The target is an ArsR family transcriptional regulator from Actinomycetes. The binding site spans parts of its helices, its strands and a loop.

Target sequence: MSTRRGAERVGAPSSGDSHQVTGVAIGRDEAERLAVVLKALSDPTRLQLLAMIEASPDGEACVNDLTEPLELSQPTISHHLKILVTAGILARDKRGLWSWYSIVPDQLQTLRALLPGPTFLR

Starting 70-residue minibinder: MEELEERFAKAFKEAAKKHGTSEAILADAKAFIAELVREHGLSPKDEKNLLQIAYDLLMDWEDENGISPQ

Folding the sequences together gives this model.
């Protein structure tokens, strides 16, 4: 009712459009999907794993190359990699008996938009 | 060592049929790795590799059975 005529009662600007949150909002489904990704990223070990994989030759790394530098146990590393795969951030490619991990290409753009720090993405 | 890794992978898949939990499957796999280490005199490197294969295969089993990480 910023339509208060003469007295600005009708559709008052402050109660009308000028004080409303803009209609440029992320949709509910997209917000939920983004929240899943952000929750998976909310861990220092997982951020380190992502940085290591992105910096690896051809943007991929074998699981064996990921365990030693972080000085964490094999089950700990496997657990974090599983979380990242389940969230759709990493792709797991089994070559023989060994798994190779790469960042899903669509997620690279999302990660760069969310985490523009020079350490992670230059 | 490649033949032994393939033998272990087959044994892992048989153990997975017997158990309904990740913990039970992994316990069986670890016991079998220990037996292989003793039987074949495996190096620590070879043992570590077998254990990593077990974790990879466990991940496959969990995906096939709809088990999510915590």
């Amino acid at each position: 009712m910023s339509t208060r005529r003469g007295a600005e009662r009708v559709g008052a600007p402050s109660s009308g459009d000028s004080h409303q949150v803009t209609g440029v909002a992320i949709g509910r489904d997209e917000a939920e999907r983004l929240a899943v990704v952000l929750k998976a990223l909310s861990d220092p070990t997982r951020l380190q794993l992502l940085a290591m994989i992105e910096a690896s030759p051809d943007g991929e790394a074998c699981v064996n190359d990921l365990t030693e530098p972080l000085e964490l146990s094999q089950p700990t590393i496997s657990h974090h990699l599983k979380i990242l795969v389940t969230a759709g951030i990493l792709a797991r490619d089994k070559r023989g008996l060994w798994s190779w991990y790469s960042i899903v290409p669509d997620q690279l753009q999302t990660l760069r938009a969310l985490l523009p720090g020079p350490t992670f993405l230059r | 060592m490649e033949e032994l890794e393939e033998r272990f992978a087959k044994a892992f898949k048989e153990a997975a049929k017997k158990h309904g939990t990740s913990e039970a499957i992994l316990a069986d796999a670890k016991a079998f790795i220990a037996e292989l280490v003793r039987e074949h005199g495996l190096s620590p490197k070879d043992e570590k590799n077998l254990l990593q294969i077990a974790y990879d295969l466990l991940m496959d089993w969990e995906d096939e059975n709809g088990i999510s990480p915590q």

The site offers basic K82, R92 and K94, polar Q74, and nonpolar V63, V85, L97 and W98. The binder meets it mainly through its third helix. All structures and binding effects here, however believable, are computed rather than measured. Each variant edits the baseline, the best binder so far.

Is the binder predicted to attach better after E5->R + Q52->D? In helix 1, E5 grazes target L97 and W98. In helix 3, Q52 rests against target V63 and W98 and hydrogen-bonds to Q74.

Result: No, it attaches far less well in the model, with no reliable pose. A short, charged aspartate probably cannot replace Q52, though either edit could be responsible.

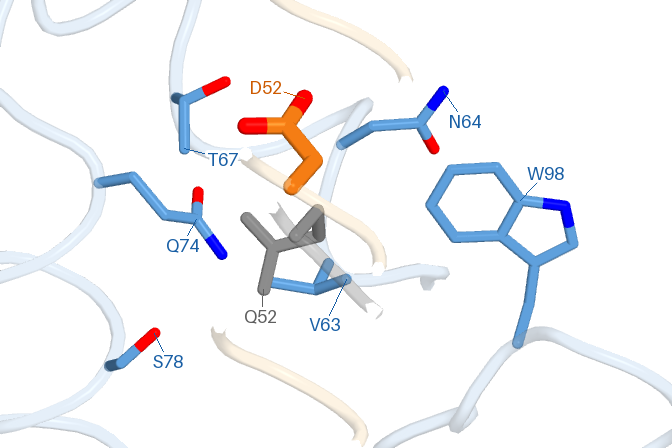
Q52->D near target V63, Q74 and W98, with the old side chain gray, the new one orange and target residues blue. Throughout, dashed lines are the polar contacts of just the one model drawn; the text follows the consensus of the predictions, so the two can differ.

Would you expect E5->D + D60->F to help engagement? E5 is peripheral, while D60 in helix 3 forms salt bridges with target R92 and K94.

Result: No, it should greatly hinder engagement. No convincing complex emerges, plausibly because phenylalanine cannot pair with those positive charges.

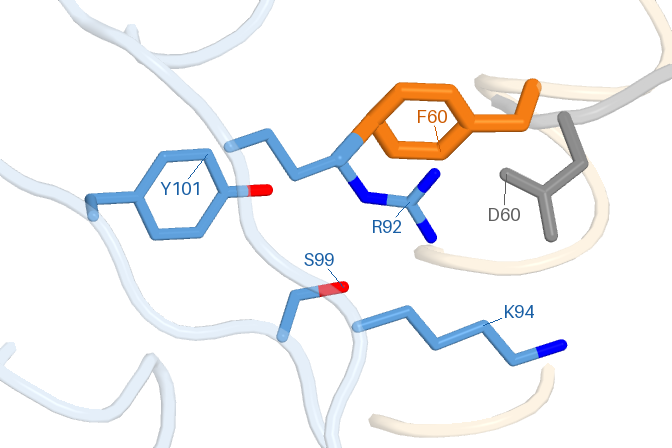
D60->F beside target R92 and K94.

Does the D56->S + M59->D variant lose affinity? In helix 3, D56 hydrogen-bonds to target R92 and S99, and M59 lies against target K82 and R92.

Result: Yes, much predicted affinity is lost, and the binder's placement is uncertain. Shortening both side chains may sacrifice hydrogen bonding and packing.

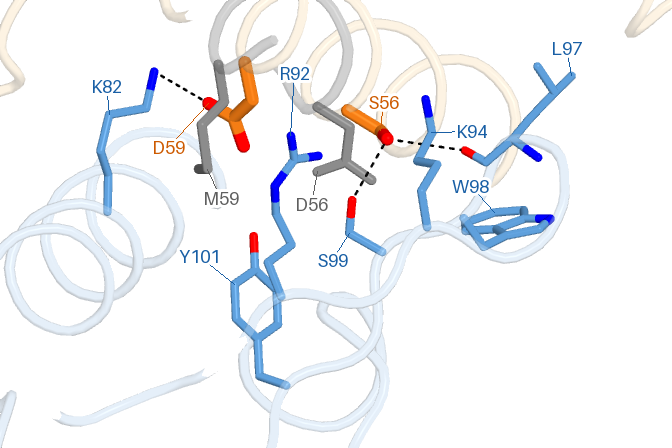
D56->S + M59->D among target K82, R92 and S99.

Is D60->Q + Q70->Y expected to enhance or reduce affinity? D60 pairs with target R92 and K94, while terminal Q70 skims target H79.

Result: It is expected to reduce it. Q60 hydrogen-bonds to target K94 and Y70 meets target I83. Both salt bridges disappear, as does one from binder D63 to target K82, probably outweighing the gains.

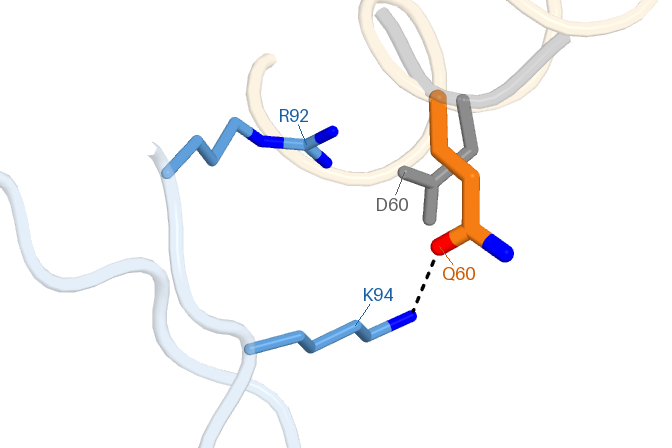
D60->Q beside target R92 and K94.

Does the binder attach better after E6->V + K48->H? E6 in helix 1 brushes target L97. K48 in helix 3 leans on target Q74 and hydrogen-bonds to it through the backbone.

Result: No, predicted attachment is about as before. H48 adds a hydrogen bond to target Q74, and V6 stays marginal. Binder D56 gains salt bridges to target R92 and K94 but loses its bond to the S99 backbone, so the changes may cancel.

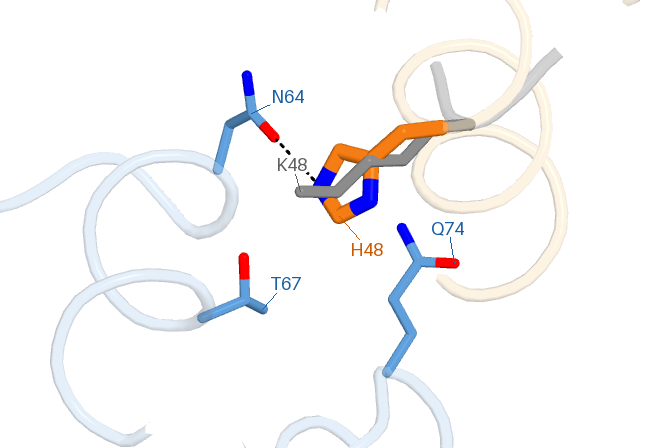
K48->H near target N64, T67 and Q74.

Should A9->V + D56->N help the binder engage? A9 in helix 1 just reaches target L97, and D56 bonds to target R92 and S99.

Result: No, modelled engagement seems unaffected. Binder V9 and E5 settle against target L97. N56 keeps the backbone bond to target R92 and trades S99 for the L97 backbone, perhaps an even exchange.

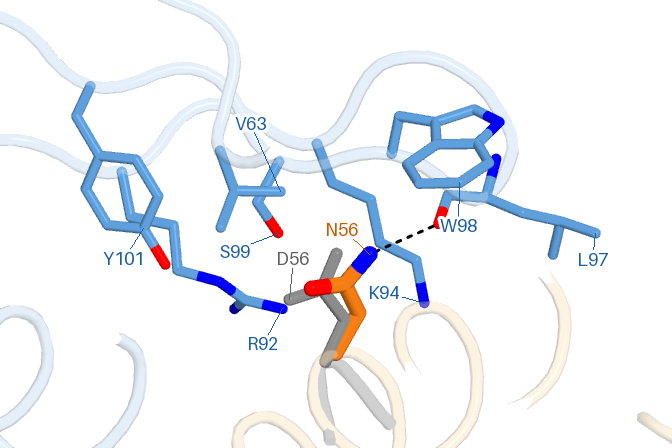
D56->N among target R92, L97 and S99.

Does M59->E + I67->Y cost affinity? M59 contacts target K82 and R92, while I67 in the binder's tail grazes K82.

Result: Yes, predicted affinity falls sharply, leaving no dependable pose. Despite its basic neighbors, position 59 may need nonpolar surface more than negative charge.

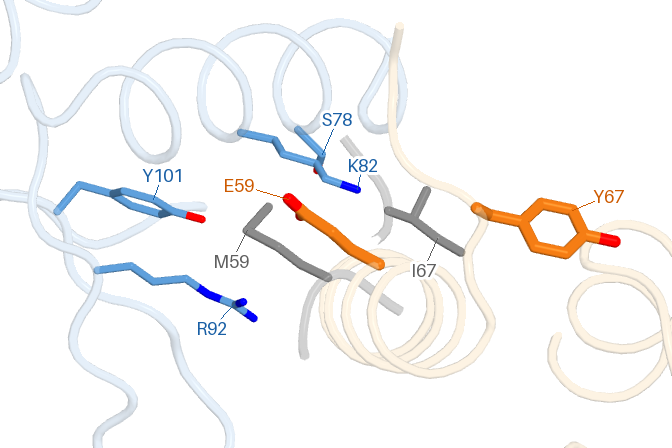
M59->E + I67->Y near target K82 and R92.

Is L51->N + M59->F likely to raise or lower affinity? L51 in helix 3 hardly meets target Q74, and M59 rests on target K82 and R92.

Result: It is expected to raise it, and both edits enter the baseline. N51 stays marginal, while F59 keeps both partners and adds target V85. The ring probably fills this patch better, although its effect is not isolated.

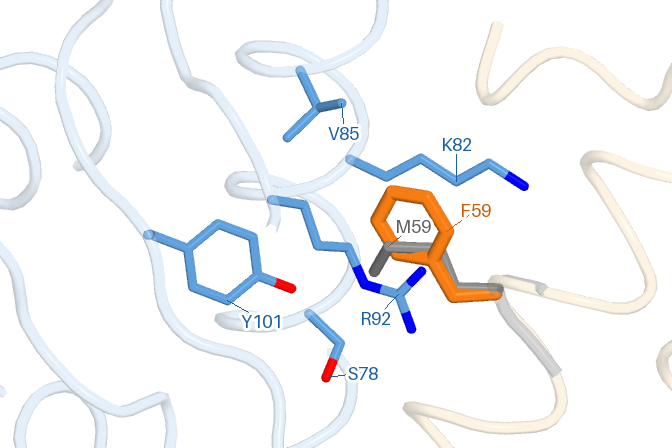
M59->F among target K82, V85 and R92.

Is attachment better after F59->Y + P69->F? F59 covers target K82, V85 and R92, and P69 in the tail sits against target K82 and I83.

Result: No, predicted attachment is weaker. Y59 loses target V85, and F69 finds no lasting contact. Either packing loss could matter.

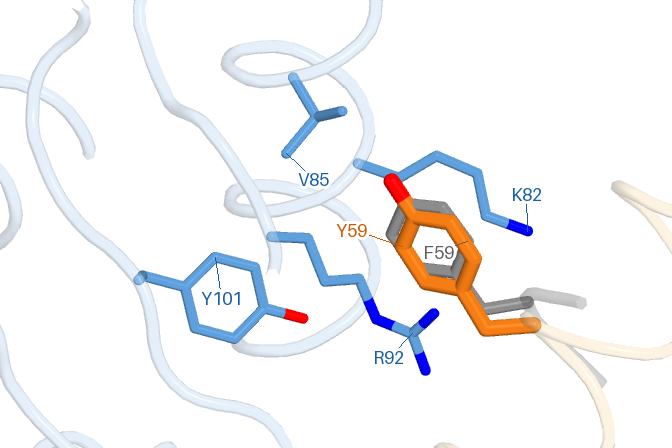
F59->Y beside target K82, V85 and R92.

Would you expect K48->E + F59->I to aid engagement? The backbone of K48 bonds to target Q74, and F59 contacts target K82, V85 and R92.

Result: No, it should hinder engagement severely. E48 keeps the bond, but I59 misses target V85. A branched side chain may fit poorly, and the charge reversal may contribute.

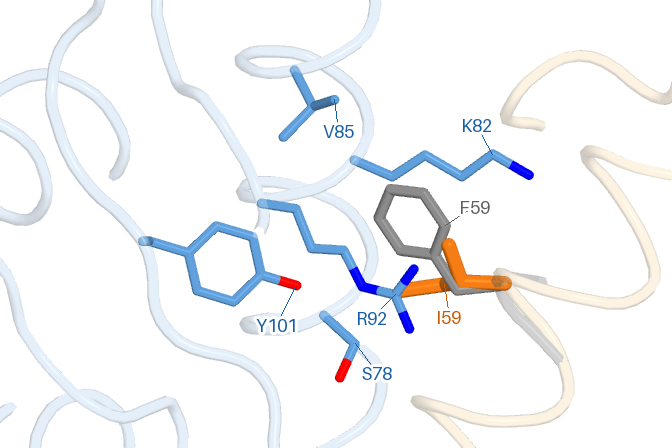
F59->I near target K82, V85 and R92.

Does the K48->L + F59->D variant lose affinity? It replaces the same residues, which meet target Q74 and the V85 patch respectively.

Result: Yes, the predicted loss is large, with no trustworthy pose. Aspartate probably cannot supply the ring's broad packing surface.

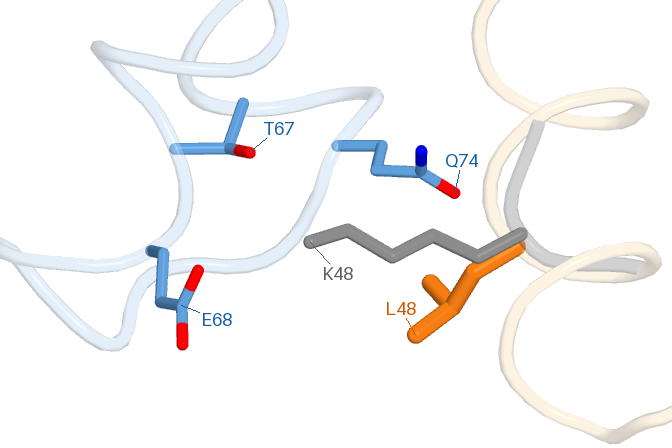
K48->L near target T67 and Q74, with the variant laid onto the baseline's pose.

Should F59->V + D60->Q enhance or reduce affinity? F59 lies on target K82, V85 and R92, while D60 pairs with target R92 and K94.

Result: A steep reduction is expected. The binder has no clear placement, plausibly because it gives up packing and charge pairing together.

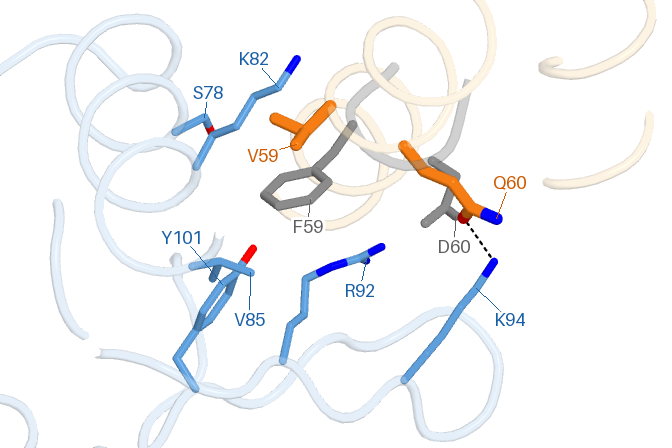
F59->V + D60->Q among target V85, R92 and K94.

Does the binder hold on better after I53->M + F59->E? I53 in helix 3 nestles against target L97 and W98, and F59 covers the target's V85 patch.

Result: No, it is predicted to hold far less well, and its pose is unresolved. This fits the other acidic replacements at 59, though M53 may share the blame.

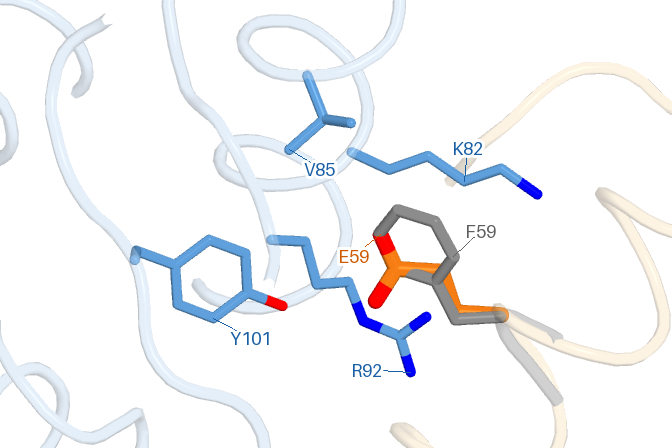
F59->E near target K82, V85 and R92, with the variant laid onto the baseline's pose.

Would L57->G + F59->Q help engagement? L57 in helix 3 skims target K94, and F59 touches target K82, V85 and R92.

Result: No, it should hinder engagement. Q59 loses target V85 but hydrogen-bonds to Y101, binder K48 gains target N64 and T67, and G57 has no stable contact. Lost ring packing or a helix loosened by glycine may outweigh the additions.

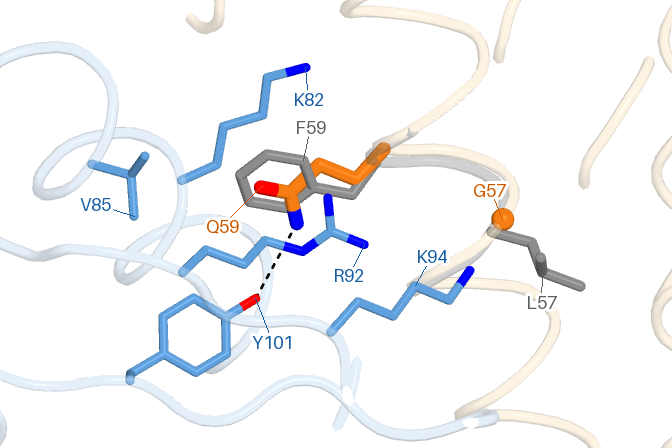
L57->G + F59->Q near target V85, K94 and Y101.

Does the N49->D + D56->N variant lose affinity? N49 in helix 3 rests on target W98 and hydrogen-bonds to N64, while D56 bonds to target R92 and S99.

Result: No, it gains predicted affinity, and both edits join the baseline. D49 keeps only target W98, and N56 again swaps target S99 for the L97 backbone. Binder A9 and D60 gain packing against target L97 and K94 respectively. Since D56->N with A9->V is neutral, the partner edit seems to matter, but the contacts do not show why.

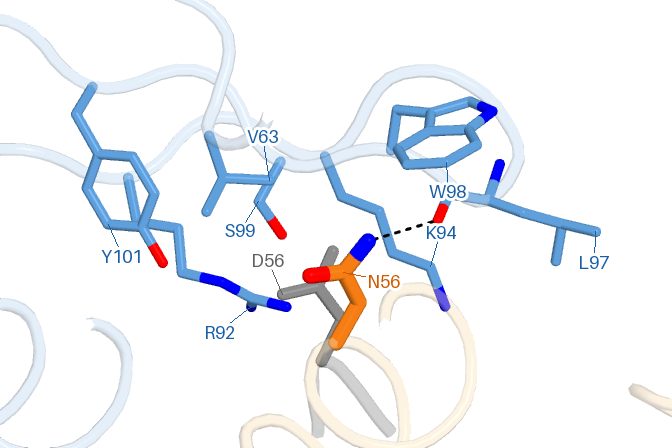
D56->N beside target R92, L97 and S99.

Is Y55->W + I67->W expected to enhance or reduce affinity? Y55 in helix 3 spans target Q74, P75 and S78, and I67 brushes target K82.

Result: It is expected to reduce it greatly. W55 loses target Q74, W67 stays marginal, and binder P69 loses target T86, although N56 gains a bond to target S99. The larger rings may disturb the fit.

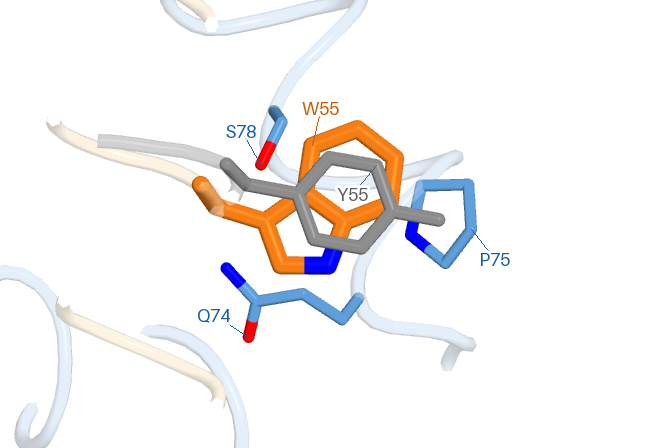
Y55->W against target Q74, P75 and S78.

Does attachment improve after Y55->F + F59->M? Y55 meets target Q74, P75 and S78, and F59 meets target K82, V85 and R92.

Result: No, modelled attachment is far weaker. F55 loses target S78 and M59 loses target V85. A new salt bridge from binder D63 to target R92 apparently cannot compensate.

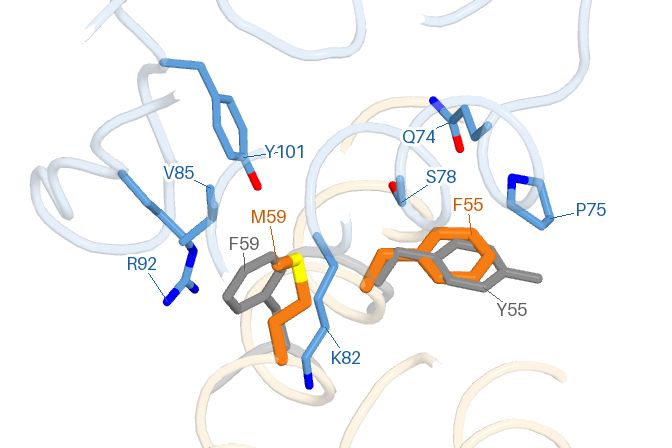
Y55->F + F59->M near target P75, S78 and V85.

Would you expect K48->H + L57->W to help the binder engage? K48 bonds through its backbone to target Q74, and L57 now grazes target L97.

Result: No, it should strongly hinder engagement. H48 adds packing and a hydrogen bond to target Q74, W57 stays marginal, and binder E5 replaces A9 against target L97. These contacts do not explain the drop, but the earlier neutral variant containing K48->H casts suspicion on the bulky tryptophan.

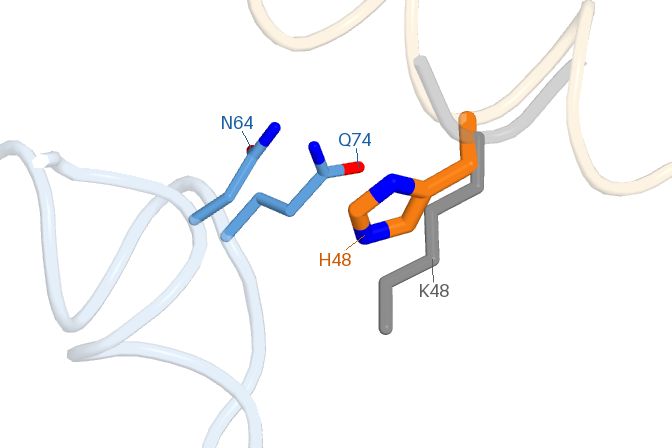
K48->H beside target N64 and Q74.

The best design carries N49->D + L51->N + D56->N + M59->F. It has a confidently modelled interface and is predicted to bind far better than the start.

Final sequence: MEELEERFAKAFKEAAKKHGTSEAILADAKAFIAELVREHGLSPKDEKDLNQIAYNLLFDWEDENGISPQ

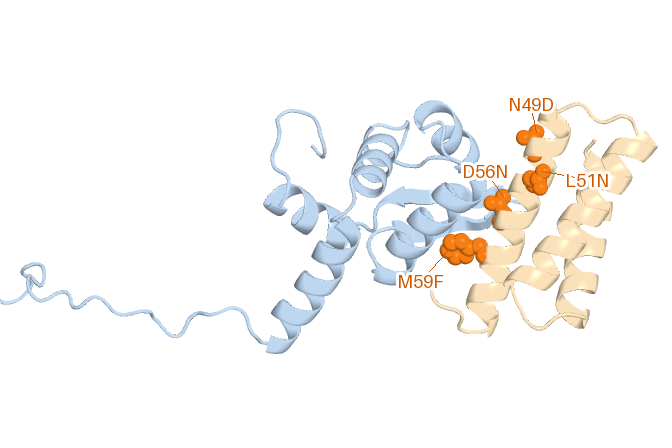
The final complex, with the target pale blue, the binder pale orange and side chains changed from the start as orange spheres.

The predictions favor a third helix that combines close packing with well-placed charge, although paired edits leave individual contributions uncertain. They prefer phenylalanine at binder position 59, against target K82, V85 and R92, and aspartate at 60, paired with target R92 and K94. They also favor keeping glutamine at 52 against target V63, Q74 and W98, and tyrosine at 55 across target Q74, P75 and S78. Position 56 accepts aspartate or asparagine for hydrogen bonding, with asparagine favored alongside D49.

Around this core, nonpolar binder A9 and I53 cover target L97, the backbone of binder K48 holds target Q74, acidic binder E62 pairs with target K82, and binder P69 rests on target K82, I83 and T86. The predictions argue against acidic or branched side chains at 59, removing the charge at 60, aspartate at 52, and tryptophan at 55 or 57.